# Notebook: a helical minibinder against a DUF1844 domain-containing protein

The target is a DUF1844 domain-containing protein from unclassified Planctomycetota.

Target sequence: MAAREEEEKKKEAAEEPGREGPLPQGSLGALINMLTTQALFALGFLQIKGEEPREPDLNLARYNIDMLQALQEKTKGNLTAEEQKLLKNTLSELQMGYVSLANQLSAQQEG

Starting binder sequence: SSNSRRKFLKEIVAENLEVFLRILKRGIKRVKDPEVKRILEEIYEELEELLEALEDDDDNVEINFFFFQ

Backbone model:
Amino acid sequence: MAAREEEEKKKEAAEEPGREGPLPQGSLGALINMLTTQALFALGFLQIKGEEPREPDLNLARYNIDMLQALQEKTKGNLTAEEQKLLKNTLSELQMGYVSLANQLSAQQEG
Amino acid sequence: SSNSRRKFLKEIVAENLEVFLRILKRGIKRVKDPEVKRILEEIYEELEELLEALEDDDDNVEINFFFFQ
Repeated sequence: MAAREEEEKKKEAAEEPGREGPLPQGSLGALINMLTTQALFALGFLQIKGEEPREPDLNLARYNIDMLQALQEKTKGNLTAEEQKLLKNTLSELQMGYVSLANQLSAQQEG
Repeated sequence: SSNSRRKFLKEIVAENLEVFLRILKRGIKRVKDPEVKRILEEIYEELEELLEALEDDDDNVEINFFFFQ
């Protein structure tokens, strides 16, 4: 029993230690990164070169952007400089991306 | 510049995917239904490919912002 458990534990660690290691400590930065990533996927902005672009979902993108906006408002005055810069910059990029995509989709419907 | 903004967002996505893949791998180990497990493993491999492309300095991932001035 103990020898088998030790062998399985060793095997897991050797195969992919960067993926199978302990989870990092949760943080506000990690939360911002998660919401930002979800918004970018929803906008269809992430693609590997040579692959088809993903279809955008503006409602899902807005949902994640709204969550980031609420987070910014509720944390006002309590952020480190790094956290404030990260949140401000991600919101700016996502809001510009959202408006640009919405305008592009509207123009396609008129044409 | 748009290159600096694309690099900034790529780093955010790469950092998040690193954590998400660890979470997903732990979840896959607990799945009992072999068909569901295989589907989740395929999703894992696709996301791992994206993460590897994001970590590669050759710019194999594009973030398309259609910002028209």

Every structure and every effect on binding below was computed by a structure prediction model; nothing was measured.

## Val13Leu

Grafting Val13Leu onto the incumbent was predicted to loosen its grip on the target severely. Val13 sat on the binder's first helix, packed against the target's Thr37 and Leu46. With leucine there, the model settled on no placement it trusted, so the new contacts could not be read. Leucine is also greasy but larger, so the space was perhaps too tight for it. The starting design remained the incumbent.

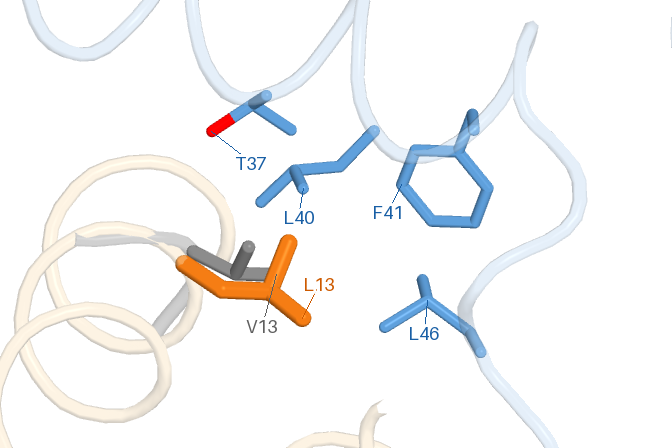
Close-up of Val13Leu, with the old side chain in gray, the new one in orange and the target's Thr37, Leu40, Phe41 and Leu46 in blue. Throughout, dashed lines are the polar contacts of just the one model drawn; the text counts only contacts that most of the models share.

## Ile63Val + Phe65Leu + Phe66Pro

Mutation: Ile63Val + Phe65Leu + Phe66Pro; predicted binding call: about unchanged relative to the incumbent. These residues lay in the binder's C-terminal strand and tail. Ile63 had packed on the target's Leu46, and the shorter valine made only slight contact there. Phe65 moved from the target's Gly97 to Phe45 as leucine, while Phe66 gave up Gln104 for Phe45, Gly97 and Ser100 as proline. New nonpolar contacts may have offset the lost ones. The trio was not carried forward.

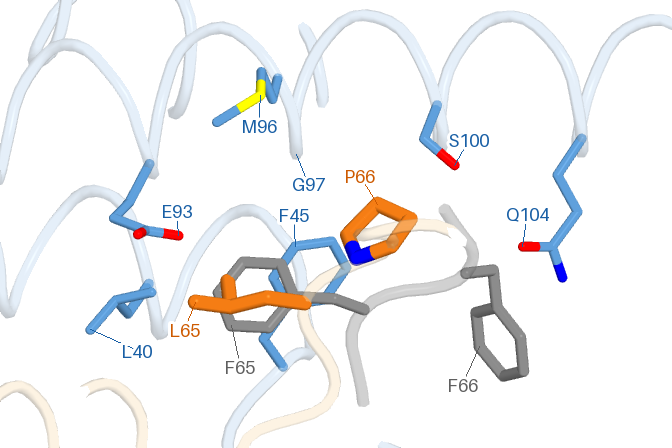
Close-up of Phe66Pro and Phe65Leu, with the target's Leu40, Phe45, Glu93, Met96, Gly97, Ser100 and Gln104.

## Leu9Val + Tyr44Glu + Glu62Ala

The Leu9Val + Tyr44Glu + Glu62Ala variant's predicted grip on the target was much looser than before. On the first helix, Leu9 had packed on the target's Leu40 and Glu93. Tyr44, on the second, had only grazed Arg19. Glu62 had paired backbone to backbone with Gln47 and laid its side chain on Lys49. No trustworthy pose emerged for the replacements. Valine and alanine both offer less surface, a possible factor, but the three effects could not be separated. The incumbent stayed.

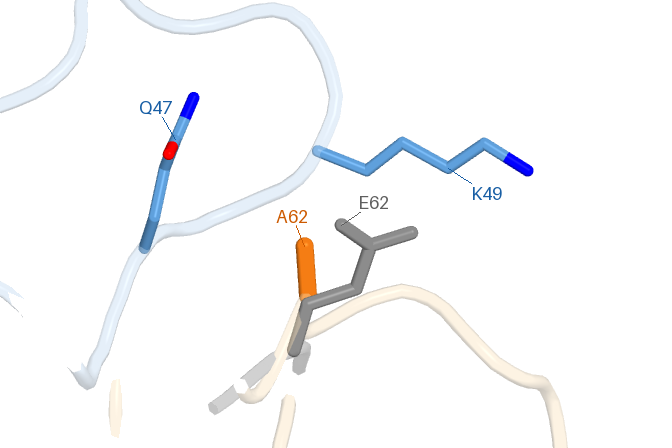
Close-up of Glu62Ala, with the target's Gln47 and Lys49.

## Leu9Arg + Ile63Leu + Phe66Gln

Following Leu9Arg + Ile63Leu + Phe66Gln, the target was predicted to be bound far worse than by the incumbent. Leu9 had rested on the target's Leu40 and Glu93, Ile63 on Leu46, and Phe66 on Gln104. The model could not place the variant with confidence. Arginine could in principle have met Glu93, but a charged chain suits the greasy Leu40 poorly, which may have contributed. None of the three was kept.

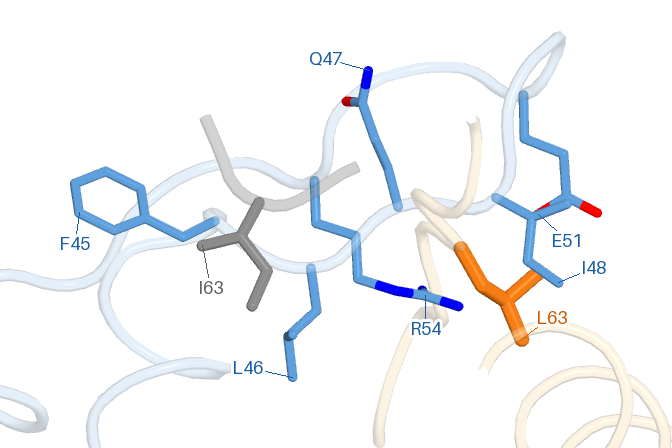
Close-up of Ile63Leu, with the variant laid onto the earlier design's pose and the target's Phe45, Leu46, Gln47, Ile48, Glu51 and Arg54.

## Glu15Tyr + Asn64Ile

From what the model said, Glu15Tyr + Asn64Ile likely diminished binding, and by a large margin. Glu15, on the first helix, had hydrogen-bonded to the target's Asn33. Asn64, near the C-terminus, had paired through its backbone with the backbone of Phe45. Neither replacement received a dependable position. Bulky tyrosine in place of a charged partner for Asn33 was one plausible problem, though the pair was never split. The starting design was still the one to beat.

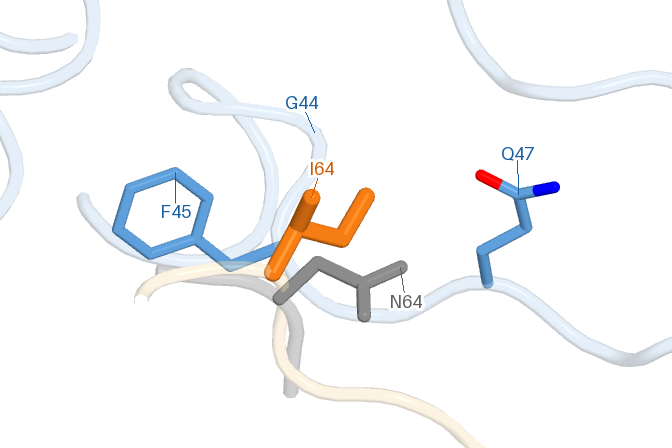
Close-up of Asn64Ile, with the target's Gly44, Phe45 and Gln47.

## Leu50Tyr

In the Leu50Tyr variant, predicted recognition of the target was better. Leu50, on the second helix, had packed on the target's Phe41 and Ile48. Tyrosine kept both, added Leu46 and Arg54, and hydrogen-bonded through its side chain to the backbone of Leu46. An aromatic ring with a polar hydroxyl probably suited this mixed patch better than a purely greasy chain. Leu50Tyr was carried forward into the new incumbent.

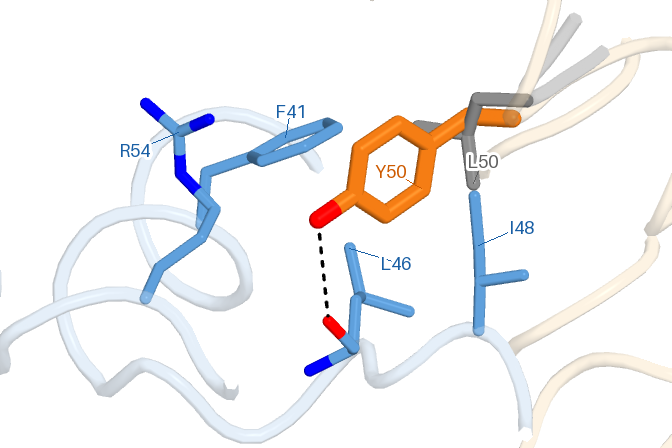
Close-up of Leu50Tyr, with the target's Phe41, Leu46, Ile48 and Arg54.

## Phe20Gln + Glu62Asp + Ile63Val

Grafting Phe20Gln + Glu62Asp + Ile63Val onto the incumbent was predicted to loosen its grip on the target. Phe20 had no steady contact, and glutamine merely brushed the target's Met34. Asp62 preserved the backbone pairing with Gln47 and the packing on Lys49. Val63 touched Phe45 and Leu46 only lightly, where isoleucine had packed on Leu46. The binder's Phe65 also lost its packing on Gly97 and its backbone hydrogen bonds to Ser100 and Gln104. Those losses may account for the decline, but no single replacement could be blamed. The trio was dropped.

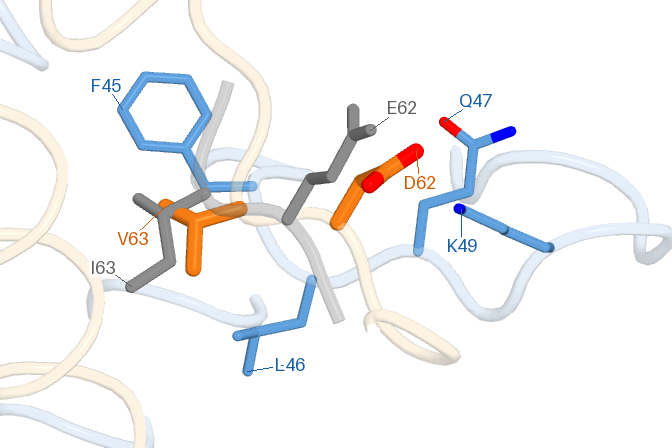
Close-up of Glu62Asp and Ile63Val, with the target's Phe45, Leu46, Gln47 and Lys49.

## Glu46Leu + Asp58Glu

Mutation: Glu46Leu + Asp58Glu; predicted binding call: severely weakened relative to the incumbent. Glu46, on the second helix, had formed a salt bridge with the target's Arg54; leucine found no steady partner. Asp58, in the following loop, had grazed Lys49, and glutamate lost even that. Nearby, the binder's Leu47 came away from Phe41. An uncharged chain cannot answer Arg54's positive charge, a likely part of the loss. The incumbent kept Glu46 and Asp58.

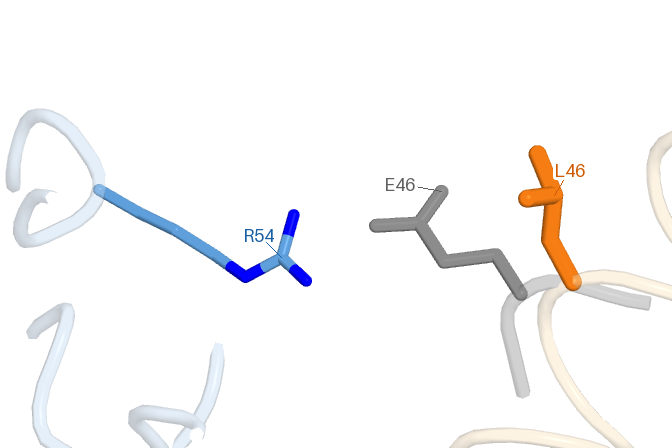
Close-up of Glu46Leu, with the target's Arg54.

## Leu21Tyr + Glu45Asp + Glu46Ile

The Leu21Tyr + Glu45Asp + Glu46Ile variant's predicted grip on the target was far looser than before. Leu21, on the first helix, had packed on the target's Arg19; Glu45 had no steady contact; Glu46 had bridged to Arg54. The pose became too uncertain to show what replaced them. Isoleucine, being uncharged, could not have kept the salt bridge, though the other two changes may also have mattered. Nothing was carried forward.

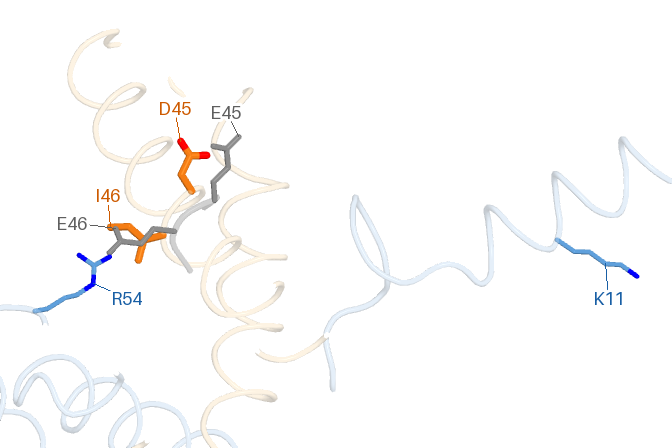
Close-up of Glu46Ile and Glu45Asp, with the target's Lys11 and Arg54.

## Lys25Ser

Following Lys25Ser, the target was predicted to be bound about as well as by the incumbent. Lys25, late in the first helix, had packed on the target's Glu16. The much smaller, uncharged serine packed on Gly18 instead. This edge of the interface apparently did not depend on lysine's length or charge. Lysine stayed in the incumbent.

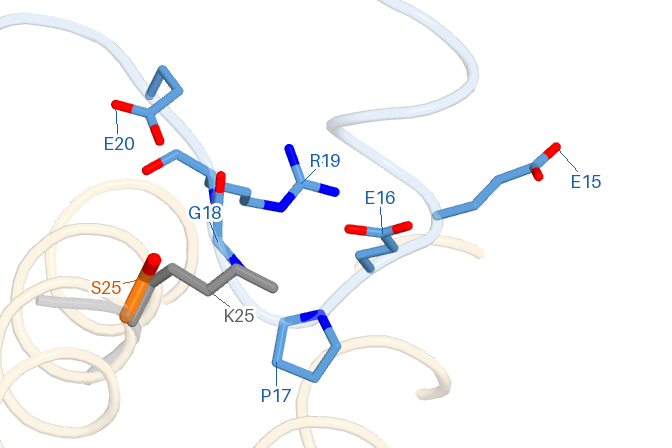
Close-up of Lys25Ser, with the target's Glu15, Glu16, Pro17, Gly18, Arg19 and Glu20.

## Arg22Gln + Leu47Glu

From what the model said, Arg22Gln + Leu47Glu likely had almost no effect on binding. Arg22, on the first helix, had packed on the target's Arg19 and Leu23 and hydrogen-bonded to the backbone of Pro22; glutamine kept only Leu23. On the second helix, Leu47 gave up Phe41, but glutamate gained a salt bridge with Arg54. That new charge pairing may have balanced the losses, which included Tyr50's hydrogen bond to Leu46. The incumbent was unchanged.

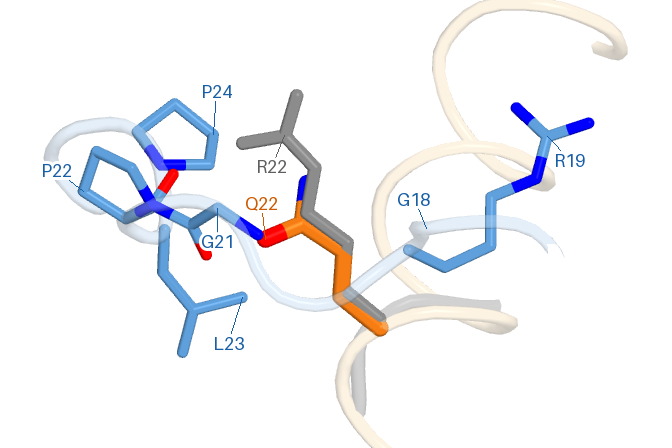
Close-up of Arg22Gln, with the target's Gly18, Arg19, Gly21, Pro22, Leu23 and Pro24.

## Leu9Val + Tyr50Val

In the Leu9Val + Tyr50Val variant, predicted recognition of the target was much poorer. Leu9 had covered the target's Leu40 and Glu93. Tyr50 had spanned Phe41, Leu46, Ile48 and Arg54, with a hydrogen bond to Leu46's backbone. The model offered no reliable pose for either valine. Valine is smaller than both originals and has no hydroxyl, so lost contact was a reasonable suspicion, with the shares unknown. Both original residues stayed.

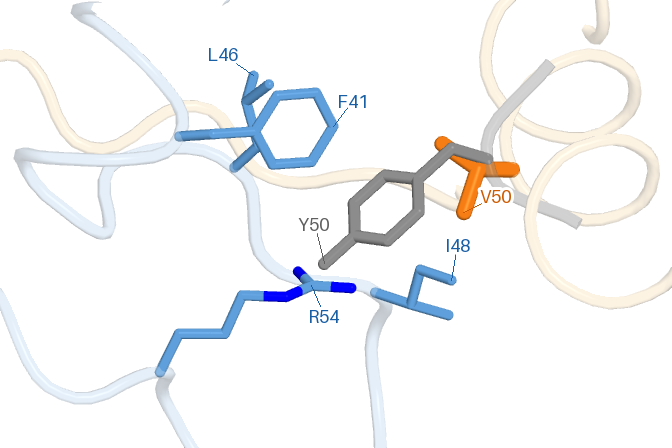
Close-up of Tyr50Val, with the target's Phe41, Leu46, Ile48 and Arg54.

## Asn16Asp + Glu52Ser

Grafting Asn16Asp + Glu52Ser onto the incumbent was predicted to improve its grip on the target. Asn16, midway along the first helix, had packed on the target's Asn33, Met34 and Thr37. Aspartate held all three and added a hydrogen bond to Met34's backbone. Position 52, on the second helix, had no steady contact before or after. The added polar contact probably helped, although the two were not tested apart. Both were carried forward.

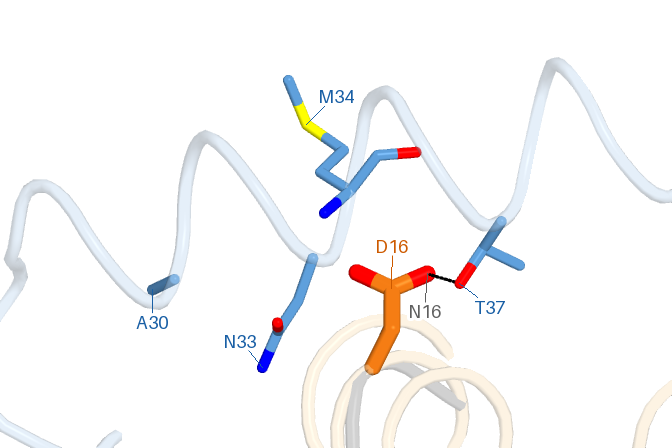
Close-up of Asn16Asp, with the target's Ala30, Asn33, Met34 and Thr37.

## Tyr44Trp

Mutation: Tyr44Trp; predicted binding call: severely weakened relative to the incumbent. Tyr44, on the second helix, had packed on the target's Arg19, and tryptophan did too. Around it, however, Arg22 lost Leu23, Lys29 lost its salt bridge with Glu20, and Leu47 lost Phe41. The bulkier ring may have pushed these binder neighbors out of place, though the contacts hardly explain so large a drop. Tyrosine remained.

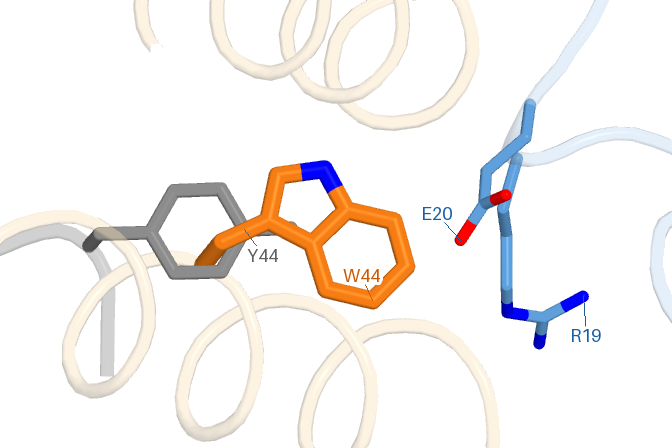
Close-up of Tyr44Trp, with the target's Arg19 and Glu20.

## Phe20Gln + Glu49Arg + Asp56Glu

The Phe20Gln + Glu49Arg + Asp56Glu variant's predicted grip on the target was tighter than before. Glu49, on the second helix, had packed on the target's Ile48 while sitting close to Glu51, a like charge. Arginine formed a salt bridge with Glu51 instead. Gln20 only skimmed Met34, and position 56 touched nothing steadily. Turning repulsion into attraction was the likeliest benefit, but the trio was not separated. All three were carried forward.

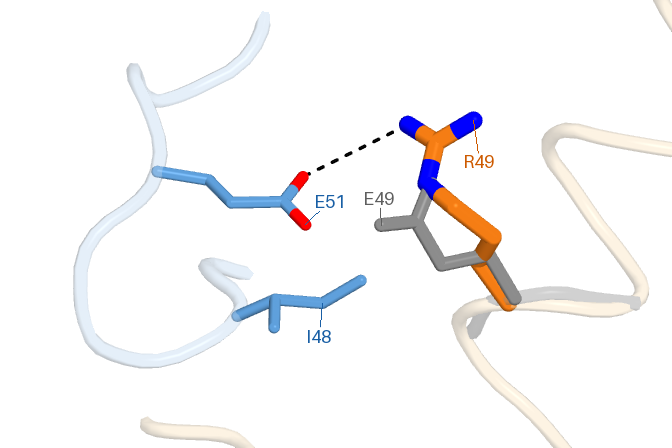
Close-up of Glu49Arg, with the target's Ile48 and Glu51.

## Arg5Lys

Following Arg5Lys, the target was predicted to be bound about as well as by the incumbent. Near the start of the first helix, Arg5 had packed on the target's Glu93 and formed a salt bridge with it. Lysine did both as well, presumably because it carries the same positive charge. Arginine was retained.

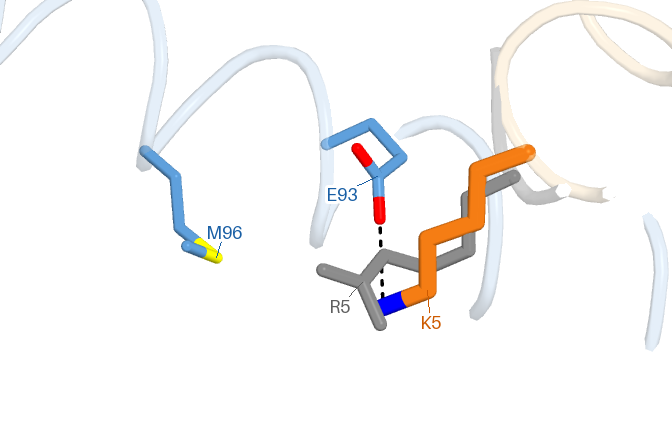
Close-up of Arg5Lys, with the target's Glu93 and Met96.

## Glu62Asp

From what the model said, Glu62Asp likely had little or no effect on binding. In the C-terminal strand, Glu62 had paired backbone to backbone with the target's Gln47. Aspartate kept that pairing and packed on Lys49, while the binder's Phe67 gained Leu101. Keeping the acid and the backbone pairing probably preserved what mattered here. Glutamate stayed in the incumbent.

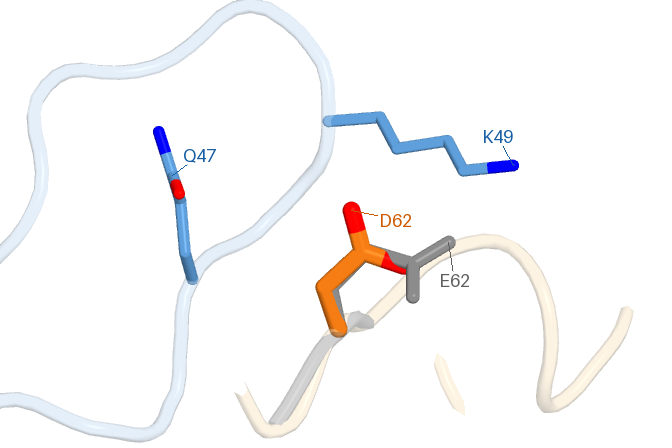
Close-up of Glu62Asp, with the target's Gln47 and Lys49.

## Glu18Pro + Phe67Tyr

In the Glu18Pro + Phe67Tyr variant, predicted recognition of the target was essentially intact. Glu18, on the first helix, had no steady contact, and proline only grazed the target's Gly18. Phe67, in the tail, had skimmed Gln104; as tyrosine it packed on Pro53 and Pro56, and its backbone hydrogen-bonded to Gln104. Lys25 lost its packing on Glu20, which may have offset some of that gain. Neither replacement was adopted.

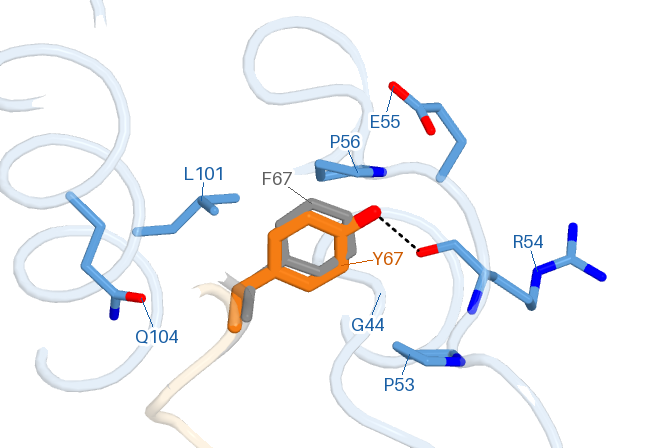
Close-up of Phe67Tyr, with the target's Gly44, Pro53, Arg54, Glu55, Pro56, Leu101 and Gln104.

## Val13Tyr + Arg22Tyr + Glu62Tyr

Grafting Val13Tyr + Arg22Tyr + Glu62Tyr onto the incumbent was predicted to loosen its grip on the target drastically. Val13 had packed on the target's Thr37 and Leu46. Arg22 had packed on Arg19 and Glu20 and hydrogen-bonded to Pro22's backbone, and Glu62 had paired with Gln47. The model reached no confident arrangement with the tyrosines. Tyrosine is far larger than valine, so crowding at position 13 was a fair suspicion, but the three were not separated. The incumbent stood.

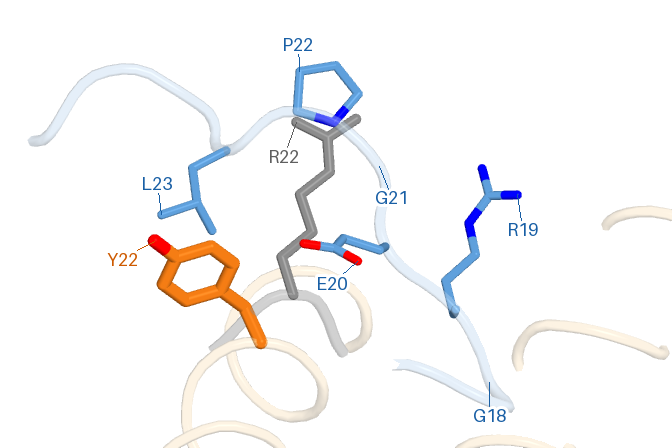
Close-up of Arg22Tyr, with the target's Gly18, Arg19, Glu20, Gly21, Pro22 and Leu23.

## The design that remained

The overall best design combined Leu50Tyr, Asn16Asp, Glu52Ser, Phe20Gln, Glu49Arg and Asp56Glu. It was predicted to bind far better than the starting design.

Final binder sequence: SSNSRRKFLKEIVAEDLEVQLRILKRGIKRVKDPEVKRILEEIYEELERYLSALEEDDDNVEINFFFFQ

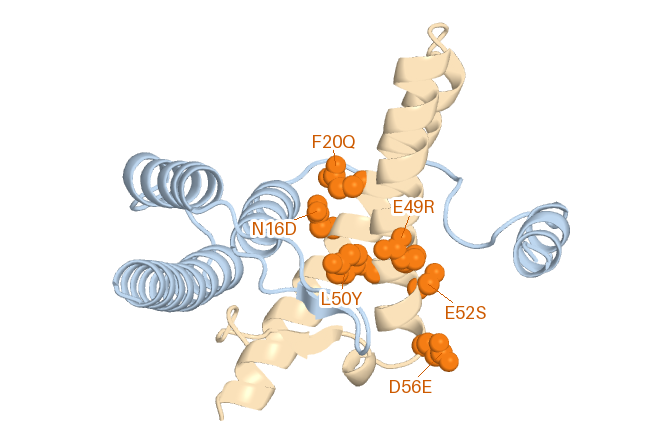
The whole final complex, with the target in pale blue, the binder in pale orange and the side chains that differ from the start as orange spheres.

## What this target wants from a binder

The predictions favor a compact, greasy face on the first helix. Val13 fits against the target's Thr37 and Leu46, and even leucine alone was predicted to be costly. Leu9, against Leu40 and Glu93, is best kept: every variant that changed it fared far worse, though always with other changes. Aspartate at 16 looks favorable beside Asn33, Met34 and Thr37, with some doubt because it arrived with Glu52Ser.

On the second helix, position 50 wants tyrosine, which reaches Phe41, Leu46, Ile48 and Arg54; this gain was isolated. Tyr44 should stay, since tryptophan alone was predicted to hurt badly. Charges should oppose the target's: an acid at 46 for Arg54, and probably a base at 49 for Glu51. Greasy replacements at 46 appeared only in much weaker combinations.

At position 62, aspartate can stand in for glutamate, while alanine and tyrosine appeared only in losing groups. Lysine serves at position 5, where a positive charge meets Glu93, and position 25 tolerates serine. The tail at 65 to 67 accepted several changes. The main things to avoid are added bulk at 13 or 44, lost surface at 9 or 50, and like charges facing each other across the interface.